# Antibody variants against ribosomal protein uL22

The target is bacterial large ribosomal subunit protein uL22.

Target sequence: MEVRAIYKMARISPFKSRDVARSIKGMDARDAFNVLAFYPKKAARLIRKTLGSAIANAENNHNLRAQDLYVKGVFVDEGPKFRRYQPKARGSAGIIRKRTAHICVVLDEKENKS

Starting antibody Fv, numbered sequentially along each chain: VH: QVQLQESGPGLVKPSETLSLTCTVSGFSVSDYEWHWVRQAPGKGLEWLGVIDDDGNTNYNTPFTSRLTISVDTSKNQFSLKLSSVTAADTAVYYCARESILNFEHWGQGTLVTVSS VL: EIVLTQSPDFQSVTPKEKVTITCRASQSNGYPIHWYQQKPDQSPKLLIKHTSYRASGIPSRFSGSGSGTDFTLTINSLEAEDAATYYCQQTRNLRGTFGQGTKLEIK

The predicted pose of the binder on its target:
């Protein structure tokens, strides 16, 4: 069962965020949460916050245990696929697009130990 | 594709300043933490220092008075200067990018010899 | 300042044997340990990140474990190409530290 959380309006480099994502993909959810606490950068802080929300979502809404979860993926800019793209208008529309990125953390259950 | 390349003089005279540059491709130098690590012939790895994406530096204690690490964003480079060198500073110098507390990406290294 | 001390400094090993290398931190700070392999005239290569997670492309015979001050790198069935020097490393508050290295040679 997949559980996810999204952090919208992140003002961070997509490339740095994707490096963080790659580093924690496949890790135990609690291990990833703890490791991100030691990296004192905005991308890690925001991804850690999103990961914490996904863990809480799994525990509170799906009666799952954090110890049974792993990081299936972390996606940056997935938000545009969940929202309709509006055509750019003259003026300030381009500014909003340049300053927004969405962080999506996806957790999944550890199926077995094999 | 990430590439880091060290460049600079291979020979430096004692008491002068060792100066190296790491050219970065595939990333913006202003988005990451960049480290210098050296290895004297036949010896282990020695961490020298780091510069972060905000320009803050942290240097290994023996080098705090001699080491300067800087960034040139227009050239997508970061640099090392080590003043007052001696033969003990003869080593292969590596640049590296930090990826969450570890060094996933390394340059190929450049040998610098300190000799009269 | 954290000092990382590896053991042994050197080991001559037979192919197919299990090899264990240890890394001891001078104090426990909760930070993870990372392991690197370095072959002659090559740059170090990340093997194990965050104490127990293999880096991309690293064979399953390599594993890492540990907590507190005591960490290990294990090679479960040594191959000839594993002859190299191995380093543990930790980064804390933007400061890196390497162990002194462990050299493995094939008998």
């Amino acid at each position: 069962m997949e559980v996810r959380a999204i952090y919208k309006m992140a003002r961070i480099s997509p490339f740095k965020s994707r490096d963080v994502a790659r580093s924690i993909k496949g890790m135990d959810a609690r291990d990833a949460f703890n490791v991100l606490a030691f990296y004192p950068k905005k991308a890690a802080r925001l991804i850690r916050k999103t990961l914490g929300s996904a863990i809480a979502n799994a525990e509170n809404n799906h009666n799952l245990r954090a110890q049974d979860l792993y990081v299936k993926g972390v996606f940056v800019d997935e938000g545009p696929k969940f929202r309709r793209y509006q055509p750019k208008a003259r003026g300030s529309a381009g500014i909003i697009r340049k300053r927004t990125a969405h962080i999506c953390v996806v957790l999944d259950e550890k199926e077995n130990k094999s | 594709q990430v590439q880091l390349q060290e460049s600079g003089p291979g020979l430096v005279k004692p008491s002068e300043t060792l100066s190296l540059t790491c050219t970065v491709s595939g990333f913006s130098v202003s988005d990451y933490e960049w480290h210098w690590v050296r290895q004297a012939p036949g010896k282990g790895l020695e961490w020298l220092g780091v510069i972060d994406d905000d320009g803050n530096t942290n240097y290994n204690t023996p080098f705090t008075s001699r080491l300067t690490i800087s960034v040139d964003t227009s050239k997508n480079q970061f640099s090392l200067k080590l003043s007052s060198v001696t033969a003990a500073d003869t080593a292969v110098y590596y640049c590296a990018r930090e990826s969450i507390l570890n060094f996933e990406h390394w340059g190929q290294g450049t040998l610098v010899t300190v000799s009269s | 300042e954290i000092v990382l001390t590896q053991s042994p400094d050197f080991q001559s090993v037979t192919p197919k044997e299990k090899v264990t290398i240890t890394c001891r931190a001078s104090q426990s700070n909760g930070y993870p340990i990372h392991w690197y392999q370095q072959k002659p005239d090559q740059s170090p290569k990340l093997l194990i990140k965050h104490t127990s997670y293999r880096a991309s492309g690293i064979p399953s015979r390599f594993s890492g474990s540990g907590s507190g001050t005591d960490f290990t790198l294990t090679i479960n069935s040594l191959e000839a190409e594993d002859a190299a020097t191995y380093y543990c490393q930790q980064t804390r508050n933007l400061r890196g530290t390497f162990g002194q290295g462990t050299k493995l040679e094939i008998k």

All structures and binding changes here are computed predictions, unconfirmed by measurement.

## Heavy E33->D / light G30->N

Do you expect these mutations to push affinity up or down?

Result: Neither, by prediction, so the starting design remains the template. The shorter heavy D33 gives up hydrogen bonding and packing with target Y39, but keeps a salt bridge to target K41 and adds one to K16, which may compensate. Light position 30 only grazes target F38 either way.

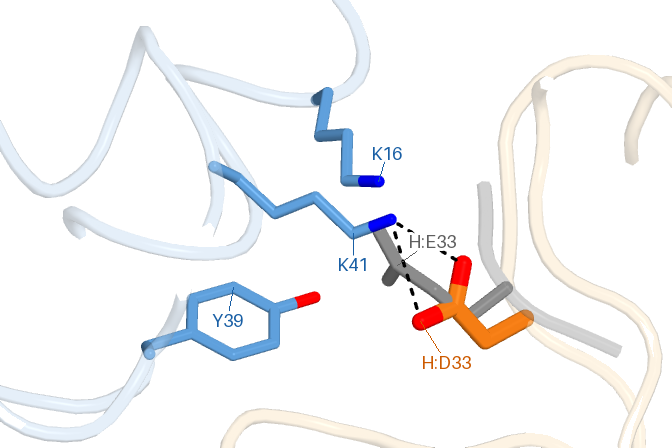
Heavy E33->D, with the old side chain gray, the new one orange, and target K16, Y39 and K41 blue. These views use one predicted model apiece and draw its polar contacts as dashes; the description keeps to bonds found in a majority of the models.

## Heavy Y32->H / heavy S99->D

What's the binding verdict on this candidate?

Result: Unfavorable, with weaker predicted binding. Heavy Y32 rests against target D19 in the template, and heavy S99 lies nearby. The candidate has no reliable placement, but an aspartate at heavy 99 could repel that acid.

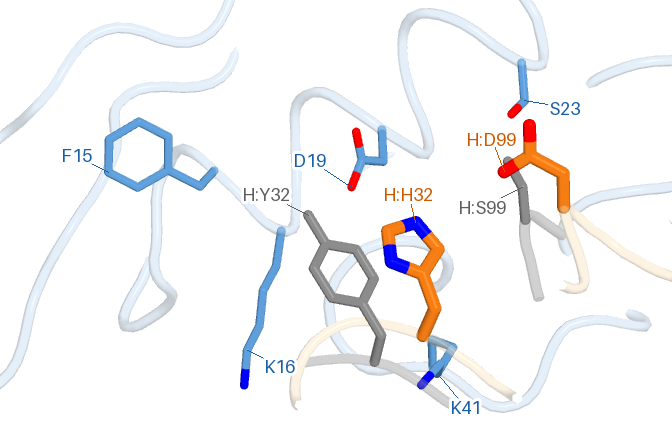
Heavy Y32->H / heavy S99->D with target F15, K16, D19, S23 and K41.

## Heavy R97->N / light P32->F

Up, down or flat: where does binding go?

Result: Far down, by prediction, with no dependable bound structure. Asparagine cannot replace heavy R97's salt bridge to target D19, and phenylalanine may crowd target F38, which light P32 only brushes. Either could be responsible.

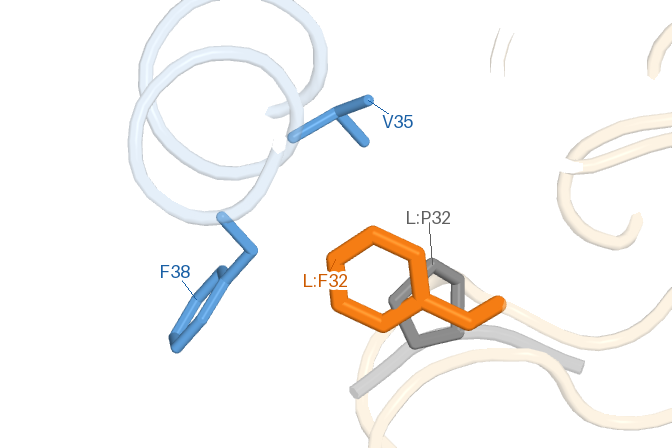
Light P32->F with target V35 and F38.

## Light R92->L

Which direction does binding move with this mutation?

Result: Nowhere; predicted binding stays flat. Neither side chain keeps a lasting contact with the target, and the template is unchanged.

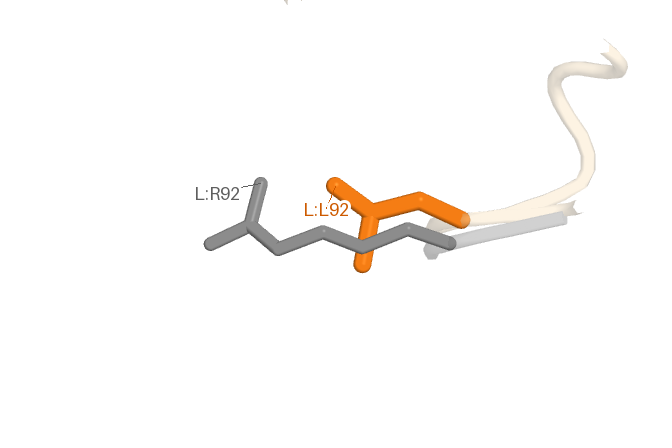
Light R92->L, with no target residue close enough to draw.

## Heavy E33->T / light H50->D

Is binding preserved in this candidate?

Result: No, it is predicted to fall sharply, and the new contacts are uncertain. Threonine lacks the charge that pairs heavy E33 with target K41. Light H50 hydrogen-bonds to target S23 and lies against M27 and V35, a nonpolar patch that probably suits aspartate poorly.

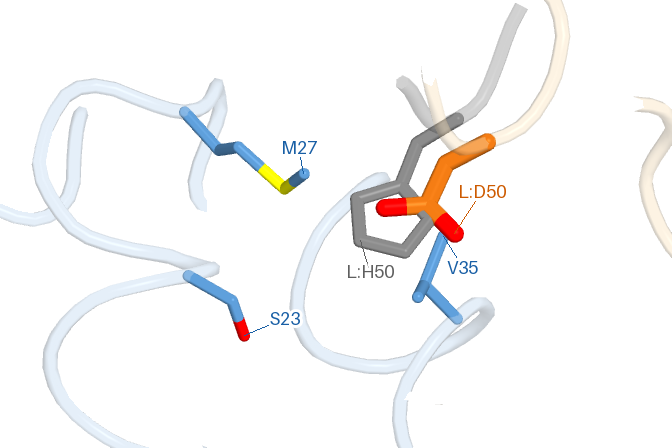
Light H50->D with target S23, M27 and V35.

## Light N29->M / light K49->S

Is this candidate worth synthesizing for tighter binding?

Result: No, it is expected to bind far worse, and it cannot be placed reliably. Light N29 only skims target F38, whereas the framework residue light K49 hydrogen-bonds to the backbone of target S23. Serine is probably too short to do so, though neither mutation is tried alone.

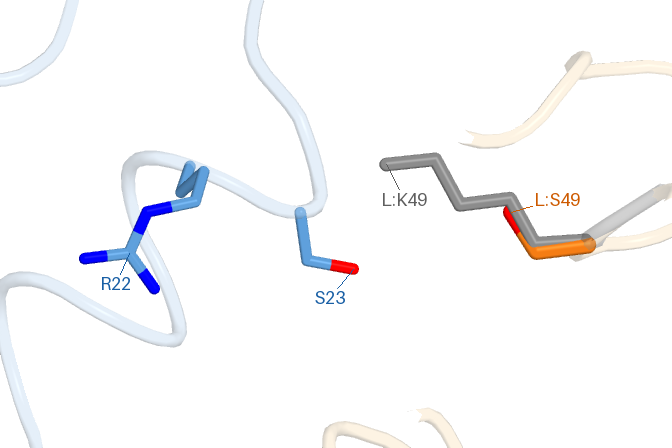
Light K49->S, overlaid on the template's pose, with target R22 and S23.

## Heavy E98->R / heavy L101->M

Would you guess that this pair raises or lowers affinity?

Result: Neither, according to the prediction. Heavy R98 settles against target Y39 and heavy M101 against target F38, firming up marginal contacts. Heavy I100 meanwhile loses target V20, perhaps offsetting those gains. The template stays.

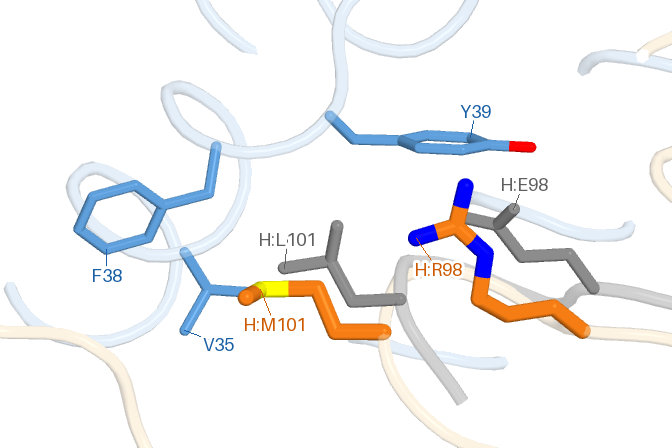
Heavy E98->R / heavy L101->M with target V35, F38 and Y39.

## Heavy I100->L / light R92->L

What's the verdict on binding for this pair?

Result: Favorable, with stronger predicted binding; both mutations enter the template. Heavy L100 keeps target S23 and Y39 and trades V20 for V35 and L36, while heavy S99 gains hydrogen bonds to target D19 and S23. Light L92 still has no stable contact and is neutral alone, so the gain probably comes from heavy L100, whose branching may better fit this hydrophobic surface.

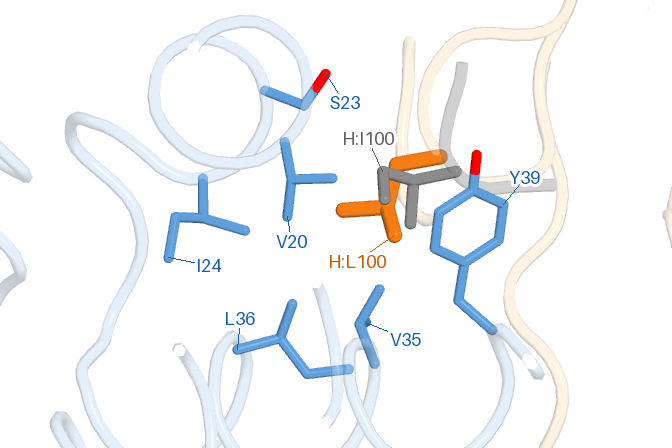
Heavy I100->L with target V20, S23, I24, V35, L36 and Y39.

## Heavy Y32->D / light H50->L

Does binding rise, fall or hold level?

Result: It falls steeply in the prediction, leaving the bound arrangement unclear. An acid replaces the heavy Y32 ring beside target D19, inviting repulsion. Light L50, although hydrophobic, may fit target M27 and V35 less well than flat histidine.

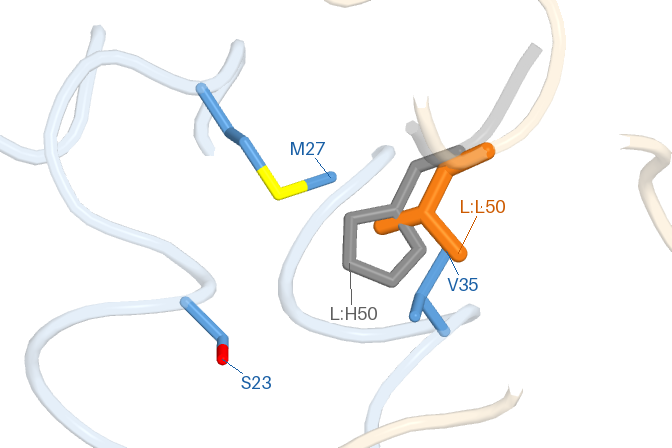
Light H50->L with target S23, M27 and V35.

## Heavy D31->L / heavy Y32->E

Which way do these mutations move binding?

Result: Far downward, as modelled. Heavy D31 only brushes the target around F15 and K16, while heavy E32 would again put an acid near target D19. With no trustworthy structure, that explanation remains tentative.

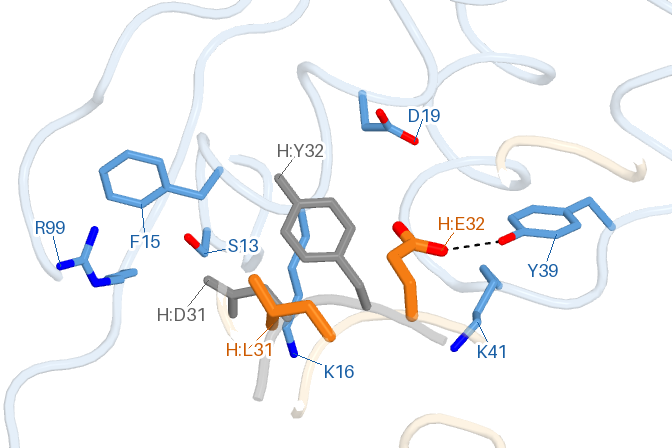
Heavy D31->L / heavy Y32->E with target residues including F15, K16 and D19.

## Heavy S99->N / light K49->D

Does this candidate retain its binding?

Result: No, predicted binding is greatly reduced, and no clear pose emerges. Asparagine may disturb heavy S99's hydrogen bonds to target D19 and S23. Aspartate cannot donate the hydrogen bond that light K49 offers the backbone of target S23.

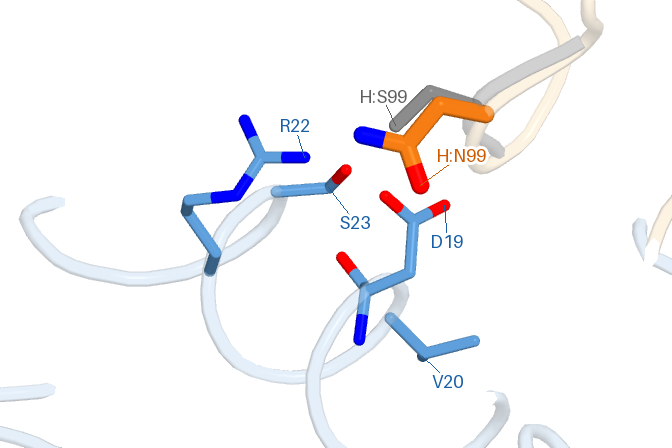
Heavy S99->N, overlaid on the template's pose, with target D19, V20, R22 and S23.

## Heavy L101->F

If tighter binding is the goal, is this one worth making?

Result: No, its predicted binding is far weaker. Heavy L101 nestles against target F38 and Y39. The phenylalanine's contacts are unresolved, but its rigid ring may be too bulky where flexible methionine seemed tolerated.

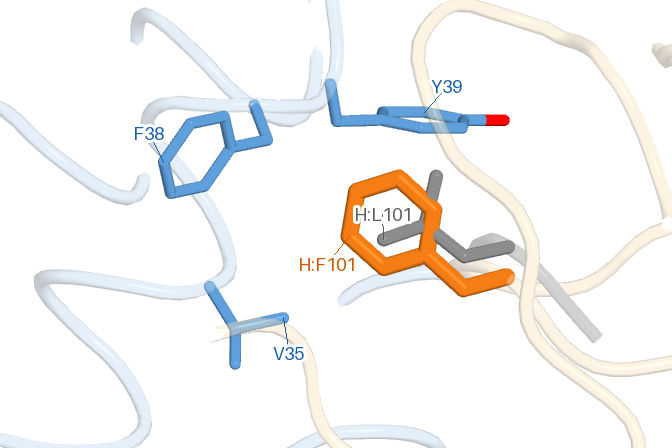
Heavy L101->F with target V35, F38 and Y39.

## Light Y31->A

In your view, does this mutation send affinity up or down?

Result: Up, by a large predicted margin, and this becomes the template. Light A31 still touches target F38. Light L92 now reaches that ring too, light P32 meets target V35, and light H50 hydrogen-bonds to target S23 in place of heavy S99. Removing the bulky tyrosine plausibly lets the light chain sit closer.

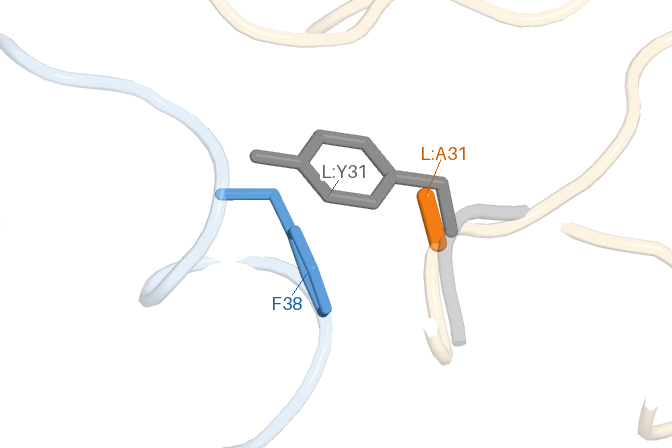
Light Y31->A with target F38.

## Heavy R97->L

How would you judge this mutation's effect on binding?

Result: Unfavorable; computed binding weakens. Heavy R97 forms a salt bridge with target D19, whereas leucine makes no lasting contact. Losing that charge pair apparently outweighs any relief from repulsion by target R22.

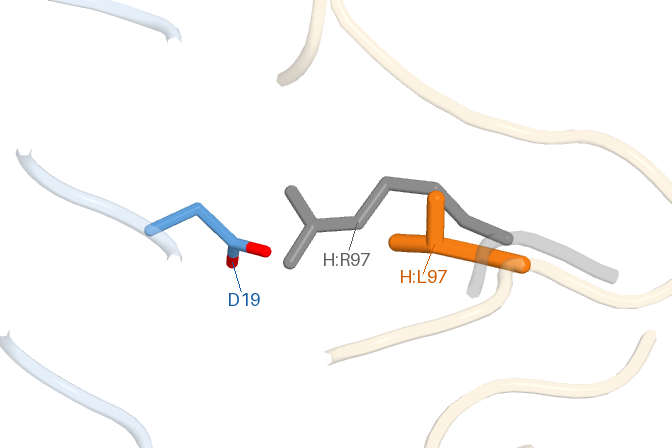
Heavy R97->L with target D19.

## Heavy E104->Y

Higher, lower or flat: how does binding compare?

Result: Flat, by prediction, and the template stays. Heavy E104 scarcely reaches target R22 and tyrosine holds no contact, suggesting a peripheral position.

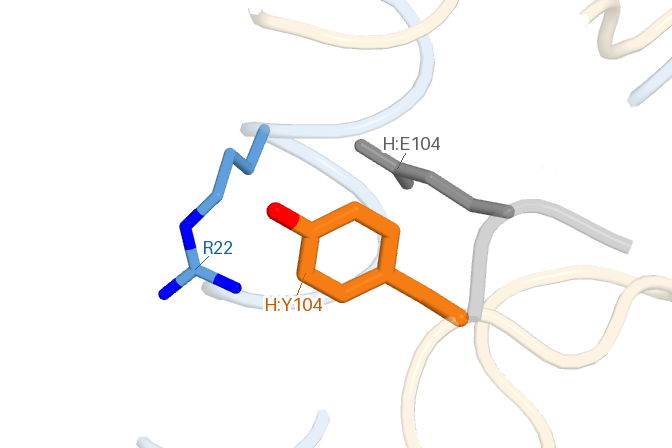
Heavy E104->Y with target R22.

## Heavy D31->K / heavy S99->R

In which direction does this pair shift binding?

Result: Upward in the prediction, and both mutations join the template. Heavy R99 replaces serine's hydrogen bond to target D19 with a salt bridge, taking over from heavy R97, and hydrogen-bonds to target S23, although target R22's like charge is close. Heavy position 31, previously marginal, now bonds through backbone to target K16 and leans on F15, as does heavy Y32.

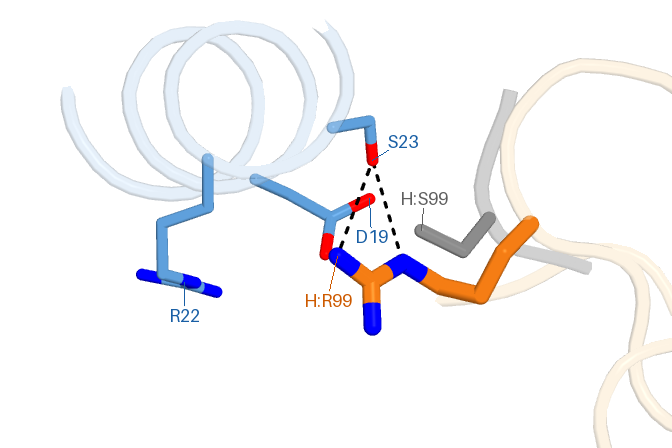
Heavy S99->R with target D19, R22 and S23.

## Heavy R99->S

Is binding maintained with this reversion?

Result: No, it is predicted to weaken. Serine hydrogen-bonds to target D19 and heavy R97 resumes its salt bridge, but the bond to target S23 and the packing around F15 are lost. With heavy K31 held constant, this suggests that heavy R99 itself contributes, so it stays.

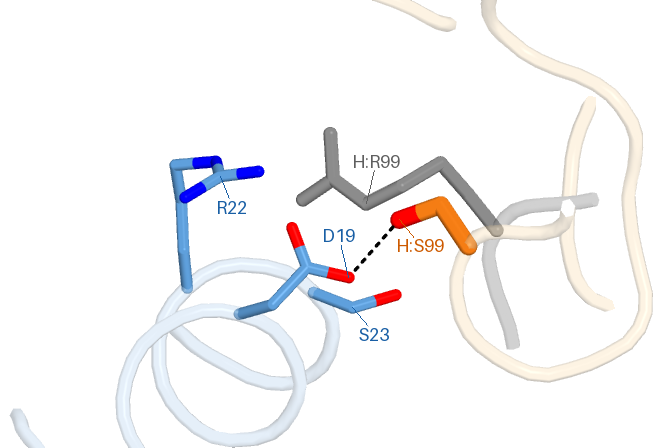
Heavy R99->S with target D19, R22 and S23.

## Heavy E98->G / light L94->N

Would you synthesize this candidate to gain affinity?

Result: No, it is expected to bind far worse. Light N94 touches target P40 as leucine does, and heavy E98 only grazes target Y39, so local contacts explain little. Glycine may loosen CDR-H3 and its neighbors: heavy residues 31 to 33 lose contacts with target F15 and K16, although heavy D54 gains a salt bridge to the latter.

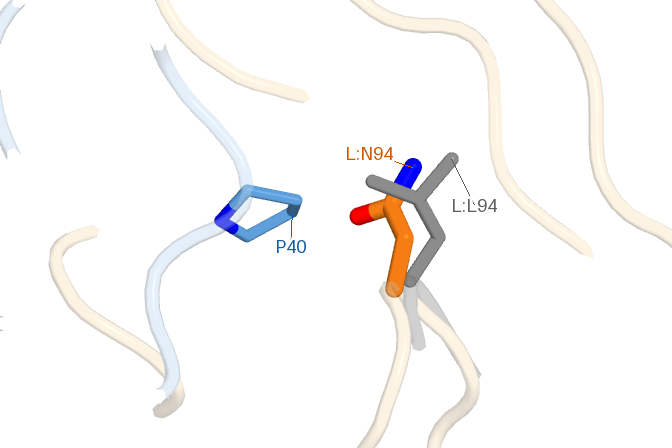
Light L94->N with target P40.

## What uL22 wants from a binder

The best design carries heavy D31->K / heavy S99->R / heavy I100->L / light Y31->A / light R92->L and is predicted to bind far better than the start.

Its sequence: VH: QVQLQESGPGLVKPSETLSLTCTVSGFSVSKYEWHWVRQAPGKGLEWLGVIDDDGNTNYNTPFTSRLTISVDTSKNQFSLKLSSVTAADTAVYYCARERLLNFEHWGQGTLVTVSS VL: EIVLTQSPDFQSVTPKEKVTITCRASQSNGAPIHWYQQKPDQSPKLLIKHTSYRASGIPSRFSGSGSGTDFTLTINSLEAEDAATYYCQQTLNLRGTFGQGTKLEIK

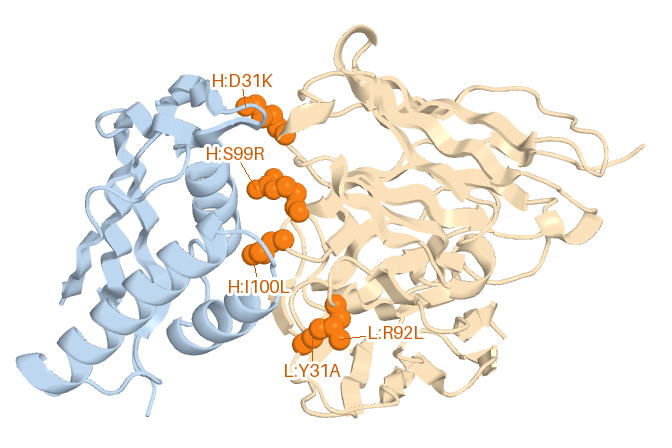
The final complex, with the target pale blue, the binder pale orange and mutated side chains as orange spheres.

The predictions favor matching charge locally. Acidic heavy E33, D52, D53 and D54 face the target's K16 and K41 patch, while target D19 is best served by arginine at heavy 99.

They also favor moderately sized hydrophobic side chains around target V35, F38 and Y39: leucines at heavy 100 and 101, and a small alanine at light 31, accompanied by light P32 and L92. Rings cover the remaining nonpolar surface, with heavy Y32 on target F15 and light H50 and Y53 on target M27.

They disfavor bulky aromatics at heavy 101 or light 31, and leaving target D19 without a positive partner. On the less certain evidence of paired mutations, they also discourage acids at heavy 32, heavy 99 or light 50, glycine at heavy 98, and replacing light K49.